The binder covers a surface of helices and loops on a 2(4Fe-4S) ferredoxin-domain protein from Methanocella, where charged side chains lie alongside nonpolar ones. Nothing here comes from experiment: the structures and the effects on binding are all computed.

Target sequence: MADKLLHGNRKVVSVSLRIKSRPVVLTTETAEQAVREASFISLADQCVCRAERKCENYSPGFGCLYLGEGARGIVAKGNAREITVEEGLDVVRQARELGLVHMILWTSRELRALGGDADHALELCSCCPCCCINRRTGDGMQAYIDGMTGLAIARADDGCTSCGDCERACYFKAVYITEDGPSIYADRCKGCGLCEIACRQGVLKVYPLEQVPVYDDGWEQIPSQEFIDQILRTIR

Starting binder sequence: MYEEFKKLSKEEIIAEMERVYRQMDEEGDNGNEAFLLYHVIPALKNPPNISKDDYDFYIFIFSFIYAAQ

The starting design meets the target mainly through its third and fourth helices. The third lies against target S21, R22, M141 and Y144, and the fourth against V48, E52, R53 and R136, with I133 shared between them. Every mutation is in the binder, and each variant is compared with the reference, the best design up to that point.

## F57L

In the fourth helix, F57 packs against target C49, E52, R53, I133 and R136. With leucine here, predicted affinity rises sharply, and the variant becomes the reference. L57 rests on target R136 and T137, and the whole binder shifts. Its N32 leaves target S108 and R109 to pair backbone to backbone with W106, while its E33 reaches T107. The smaller side chain probably allows a better overall seating.

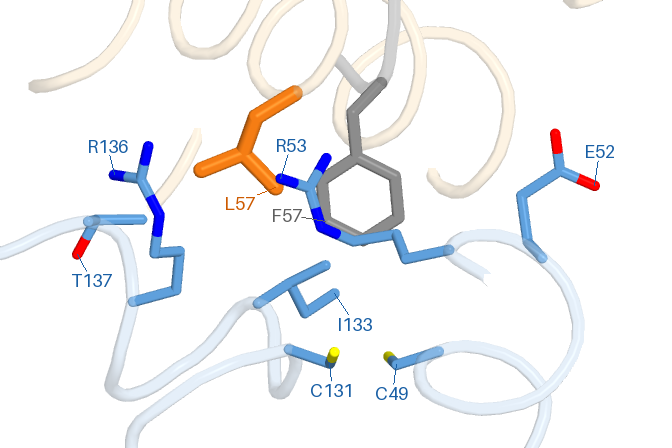
F57L near target E52, I133, R136 and T137, with the old side chain gray, the new one orange and target residues blue. Dashes in these pictures mark polar contacts in a single prediction; a bond that most other predictions lack is treated as absent in the text.

## D53W

D53, also in the fourth helix, only grazes target R136. Tryptophan leaves predicted affinity essentially unchanged and is not kept. The indole packs on target R53 and R136, but binder L57 loses R136 and binder F60 trades I133 for V48, so gains and losses may cancel.

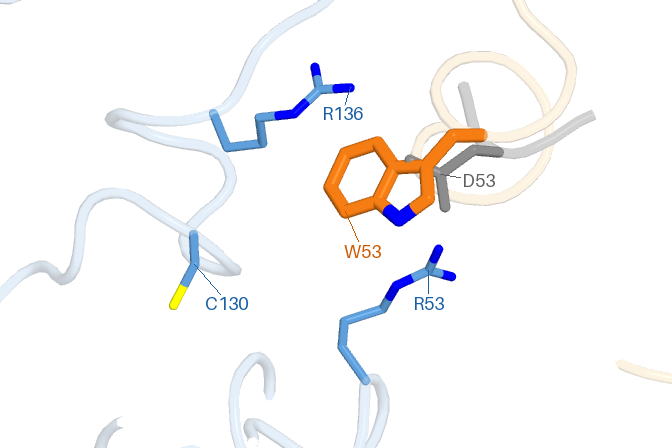
D53W beside target R53 and R136.

## Y21S/Y58S/F60H/I61L

In the second helix, Y21 brushes target L5 and L6. In the fourth, Y58 packs on target M141, F60 on C49, E52 and I133, and I61 on I133. The variant comes out far behind in the prediction and is discarded. It has no reliable modelled placement on the target. Losing so much nonpolar packing at once is a plausible cause, but no single mutation can be blamed.

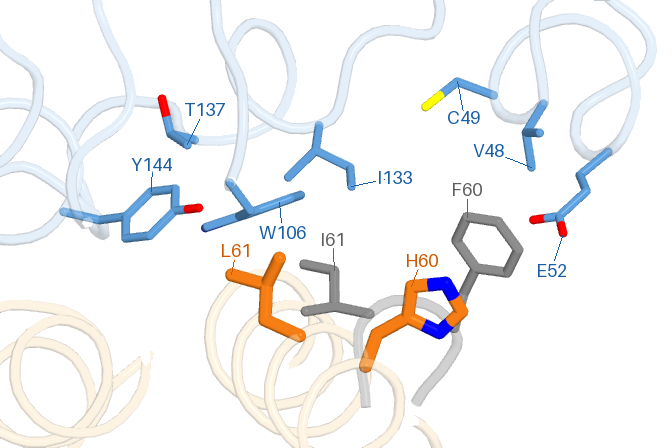
F60H and I61L near target C49, E52, I133 and T137.

## F35N

F35, in the third helix, touches target R22, P23, Y144 and G147. Asparagine raises predicted affinity and is carried forward. N35 keeps only the contact with Y144, which binder N32 now also packs against. A smaller residue may let the helix settle around this tyrosine, despite binder E33 coming close to the like charge of target E110.

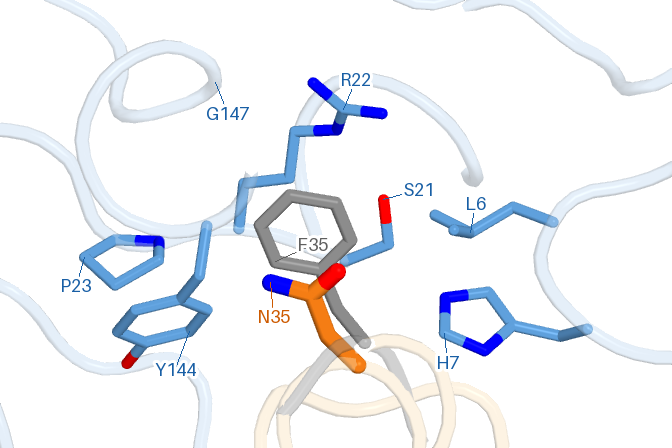
F35N among target R22, P23, Y144 and G147.

## F5L/V40L/F64R/A68L

F5 has no lasting contact with the target, and V40, in the third helix, touches target M141. In the fourth helix, F64 packs on target V48, E110 and I133, and A68 on R109 and E110. The combination comes out ahead in the prediction and becomes the reference.

R64 retains V48 and forms a salt bridge with E110, and the like-charge contact between binder E33 and E110 disappears. L40 and L68 keep their predecessors' partners, while L5 stays out of the interface. Better charge matching is an attractive explanation, but none of these mutations is tested alone.

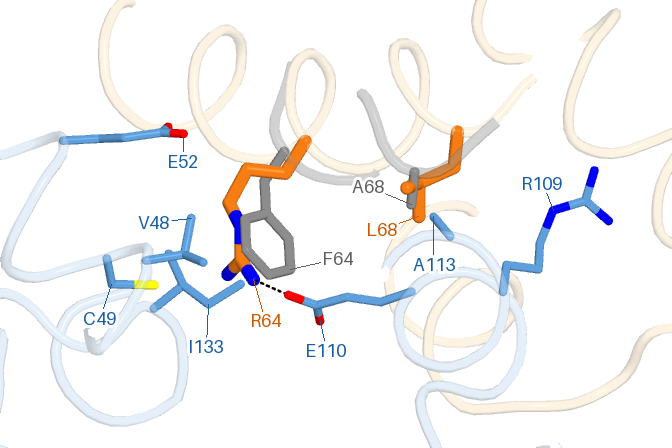
F64R and A68L near target V48, R109 and E110.

## Y38D

Y38, in the third helix, lies on target L6 and H7. Aspartate makes no appreciable difference to predicted affinity, and the reference stands. D38 merely skims target L5 and L6, which suggests that the ring's packing contributes little.

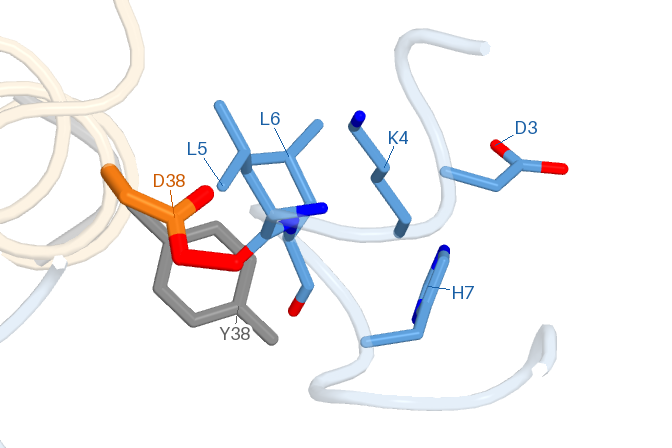
Y38D beside target L5, L6 and H7.

## Y38G

Glycine removes the same tyrosine side chain from target L6 and H7 altogether. Predicted affinity holds level, and tyrosine stays. G38 makes no persistent contact, so both substitutions point to this edge of the interface being dispensable.

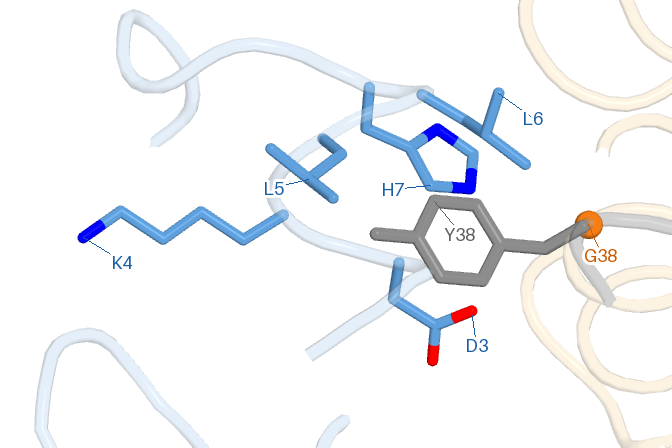
Y38G near target L5, L6 and H7.

## N30Q

N30, in the loop before the third helix, lightly touches target K20 and S21. The glutamine variant draws level with the reference in the prediction and is not adopted. Q30 reaches target L17, while binder D29 loses its salt bridge to R112. These changes may offset each other, or both may be minor.

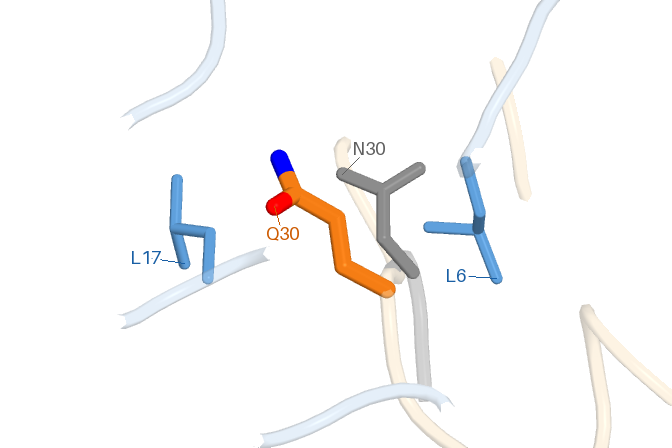
N30Q with target L6 and L17.

## D54I

D54, in the fourth helix, packs on target G138 and hydrogen-bonds to the backbone of D139, close to that residue's own negative charge. Predicted affinity falls with isoleucine, so aspartate is retained. I54 packs on D139 and G140 but has no side-chain group for hydrogen bonding, and contacts around binder D29 and N32 rearrange. The backbone bond seems worth more than relief from charge repulsion.

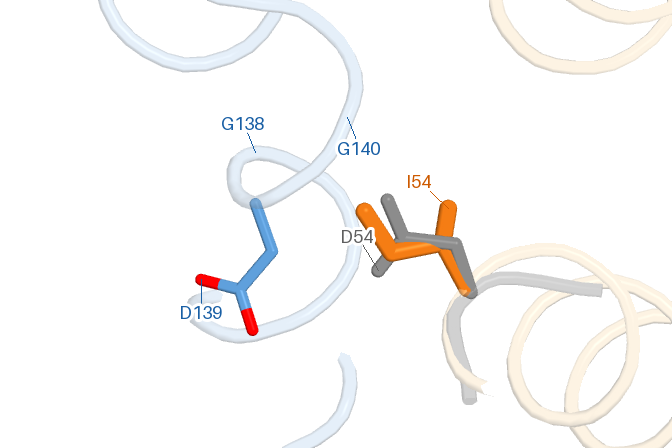
D54I against target G138, D139 and G140.

## A43L

A43, in the third helix, sits against target G140. Leucine comes out behind in the prediction and is dropped. L43 touches both G140 and M141, so the contacts alone do not explain the loss. A larger side chain may crowd the target loop.

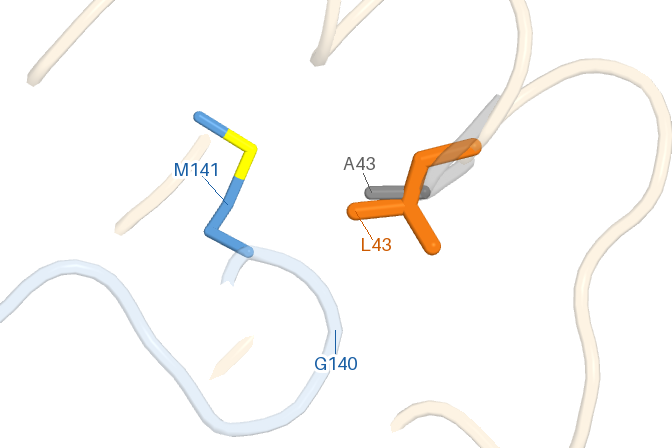
A43L next to target G140 and M141.

## D54H

Histidine now replaces the aspartate that touches target G138 and bonds to the D139 backbone. Predicted affinity falls steeply, and the reference is unchanged. H54 hydrogen-bonds to target D139 and the backbone of R136, but binder Y58 loses both its packing on G138 and its bond to the G140 backbone. Taken with D54I, this suggests that the loop needs the particular size and bonding geometry of aspartate.

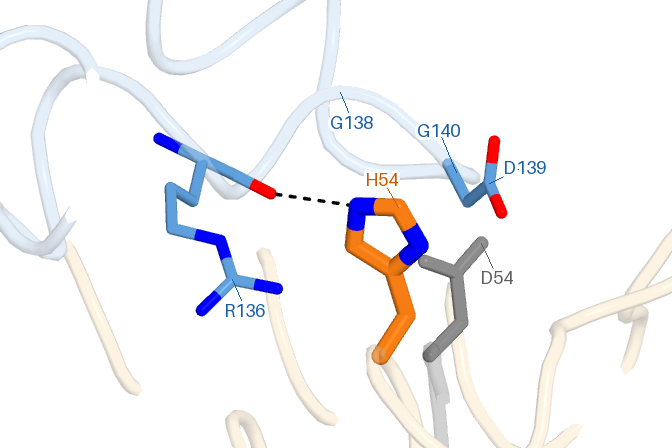
D54H with target R136, G138, D139 and G140.

## R22V

Binder R22, in the second helix, has no consistent partner on the target. Valine neither raises nor lowers predicted affinity noticeably and is set aside. V22 also stays clear of the target, which probably explains the indifference.

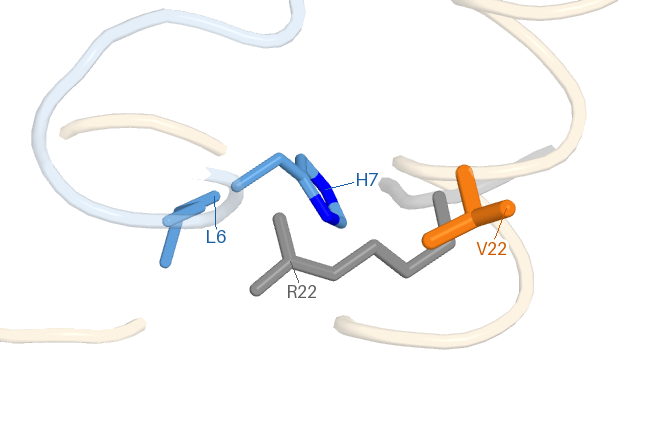
R22V with target L6 and H7.

## Y58K

Y58 packs on target G138 and M141 and hydrogen-bonds to the backbone of G140. With lysine, the design comes out behind in the prediction, so tyrosine remains. K58 bonds to the backbone of target D139 but gives up the tyrosine's contacts. A flexible, charged chain is probably a poor substitute for a ring that packs and bonds at once.

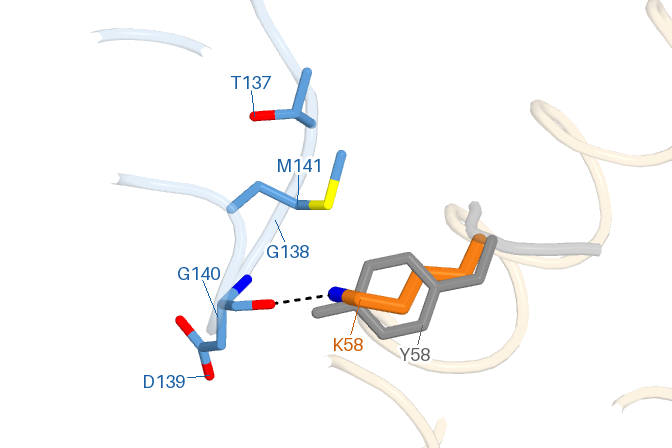
Y58K along target G138, D139, G140 and M141.

## Q69R

Q69, the binder's C-terminal residue, makes only glancing contact with target R109. Predicted affinity is much the same with arginine, which is not carried forward. R69 is just as loosely engaged, likely too loosely for its charge to matter.

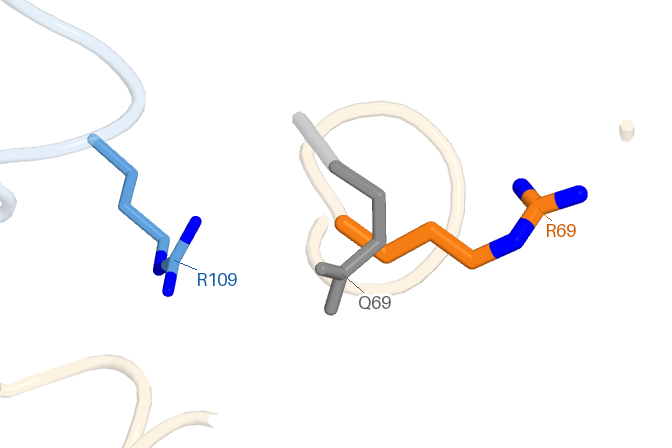
Q69R near target R109.

## E27D

E27, in the second helix, forms a salt bridge with target R109. Shortening it to aspartate leaves the prediction about even, and glutamate is kept. D27 scarcely reaches R109, so the bridge appears to add little, perhaps because binder D29 also pairs with that arginine.

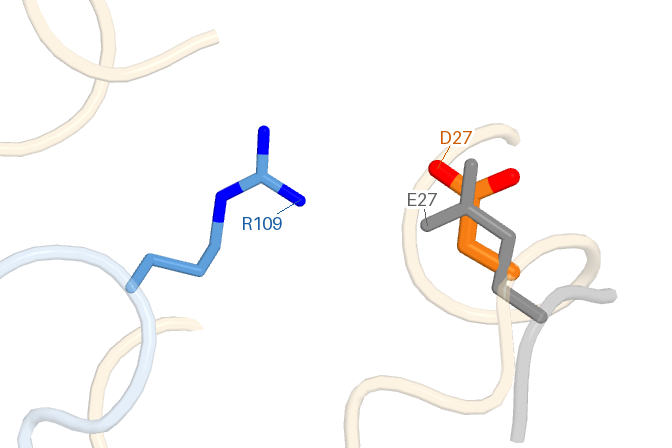
E27D facing target R109.

## I61L

I61 packs on target I133 and T137, and here it is mutated on its own. Predicted affinity falls, and the variant is rejected. L61 keeps I133 but loses T137, and binder D29 loses its packing on R109 and its bridge to R112. The branch close to the backbone in isoleucine probably fits this spot better.

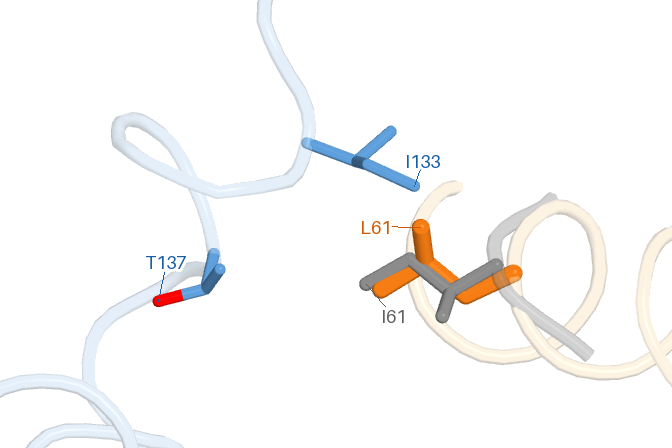
I61L against target I133 and T137.

## The resulting design and what the target favors

The best design is F5L/F35N/V40L/F57L/F64R/A68L. It comes out far ahead of the start in the prediction, with a confidently modelled interface.

Final binder sequence: MYEELKKLSKEEIIAEMERVYRQMDEEGDNGNEANLLYHLIPALKNPPNISKDDYDLYIFIFSRIYALQ

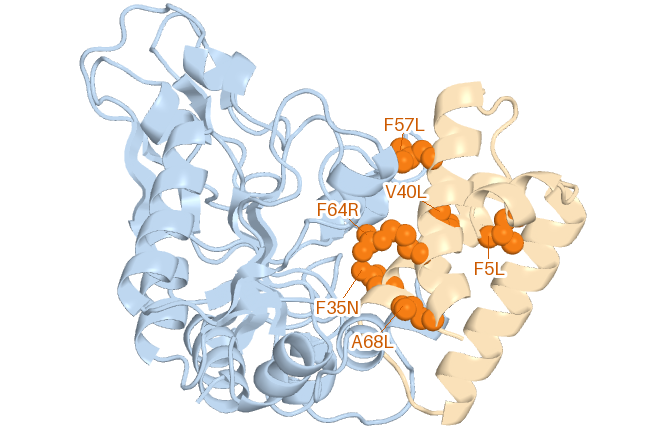
The whole final complex, with the target pale blue, the binder pale orange and side chains that differ from the start as orange spheres.

The predictions favor a close fit to the target loop from I133 to M141. That means aspartate at binder position 54 and tyrosine at 58 to bond with its backbone, isoleucine at 61 against I133 and T137, and a small alanine at 43 over G140. Leucine at 57 and asparagine at 35, beside target Y144, are each preferred to phenylalanine.

Binder F60 covers target C49, E52, R53 and I133, R64 pairs with E110, and leucines at 40 and 68 add packing, though their individual worth is unresolved. Binder N32 and E33 bond to the target backbone around W106 to E110 and are not themselves varied. Positions 22, 27, 30, 38, 53 and 69 tolerate the substitutions tried.

The predictions argue against added bulk at 43 or 54, lysine at 58 and leucine at 61. On this surface, an extra contact is no guarantee of higher predicted affinity, and shape appears to matter more than size.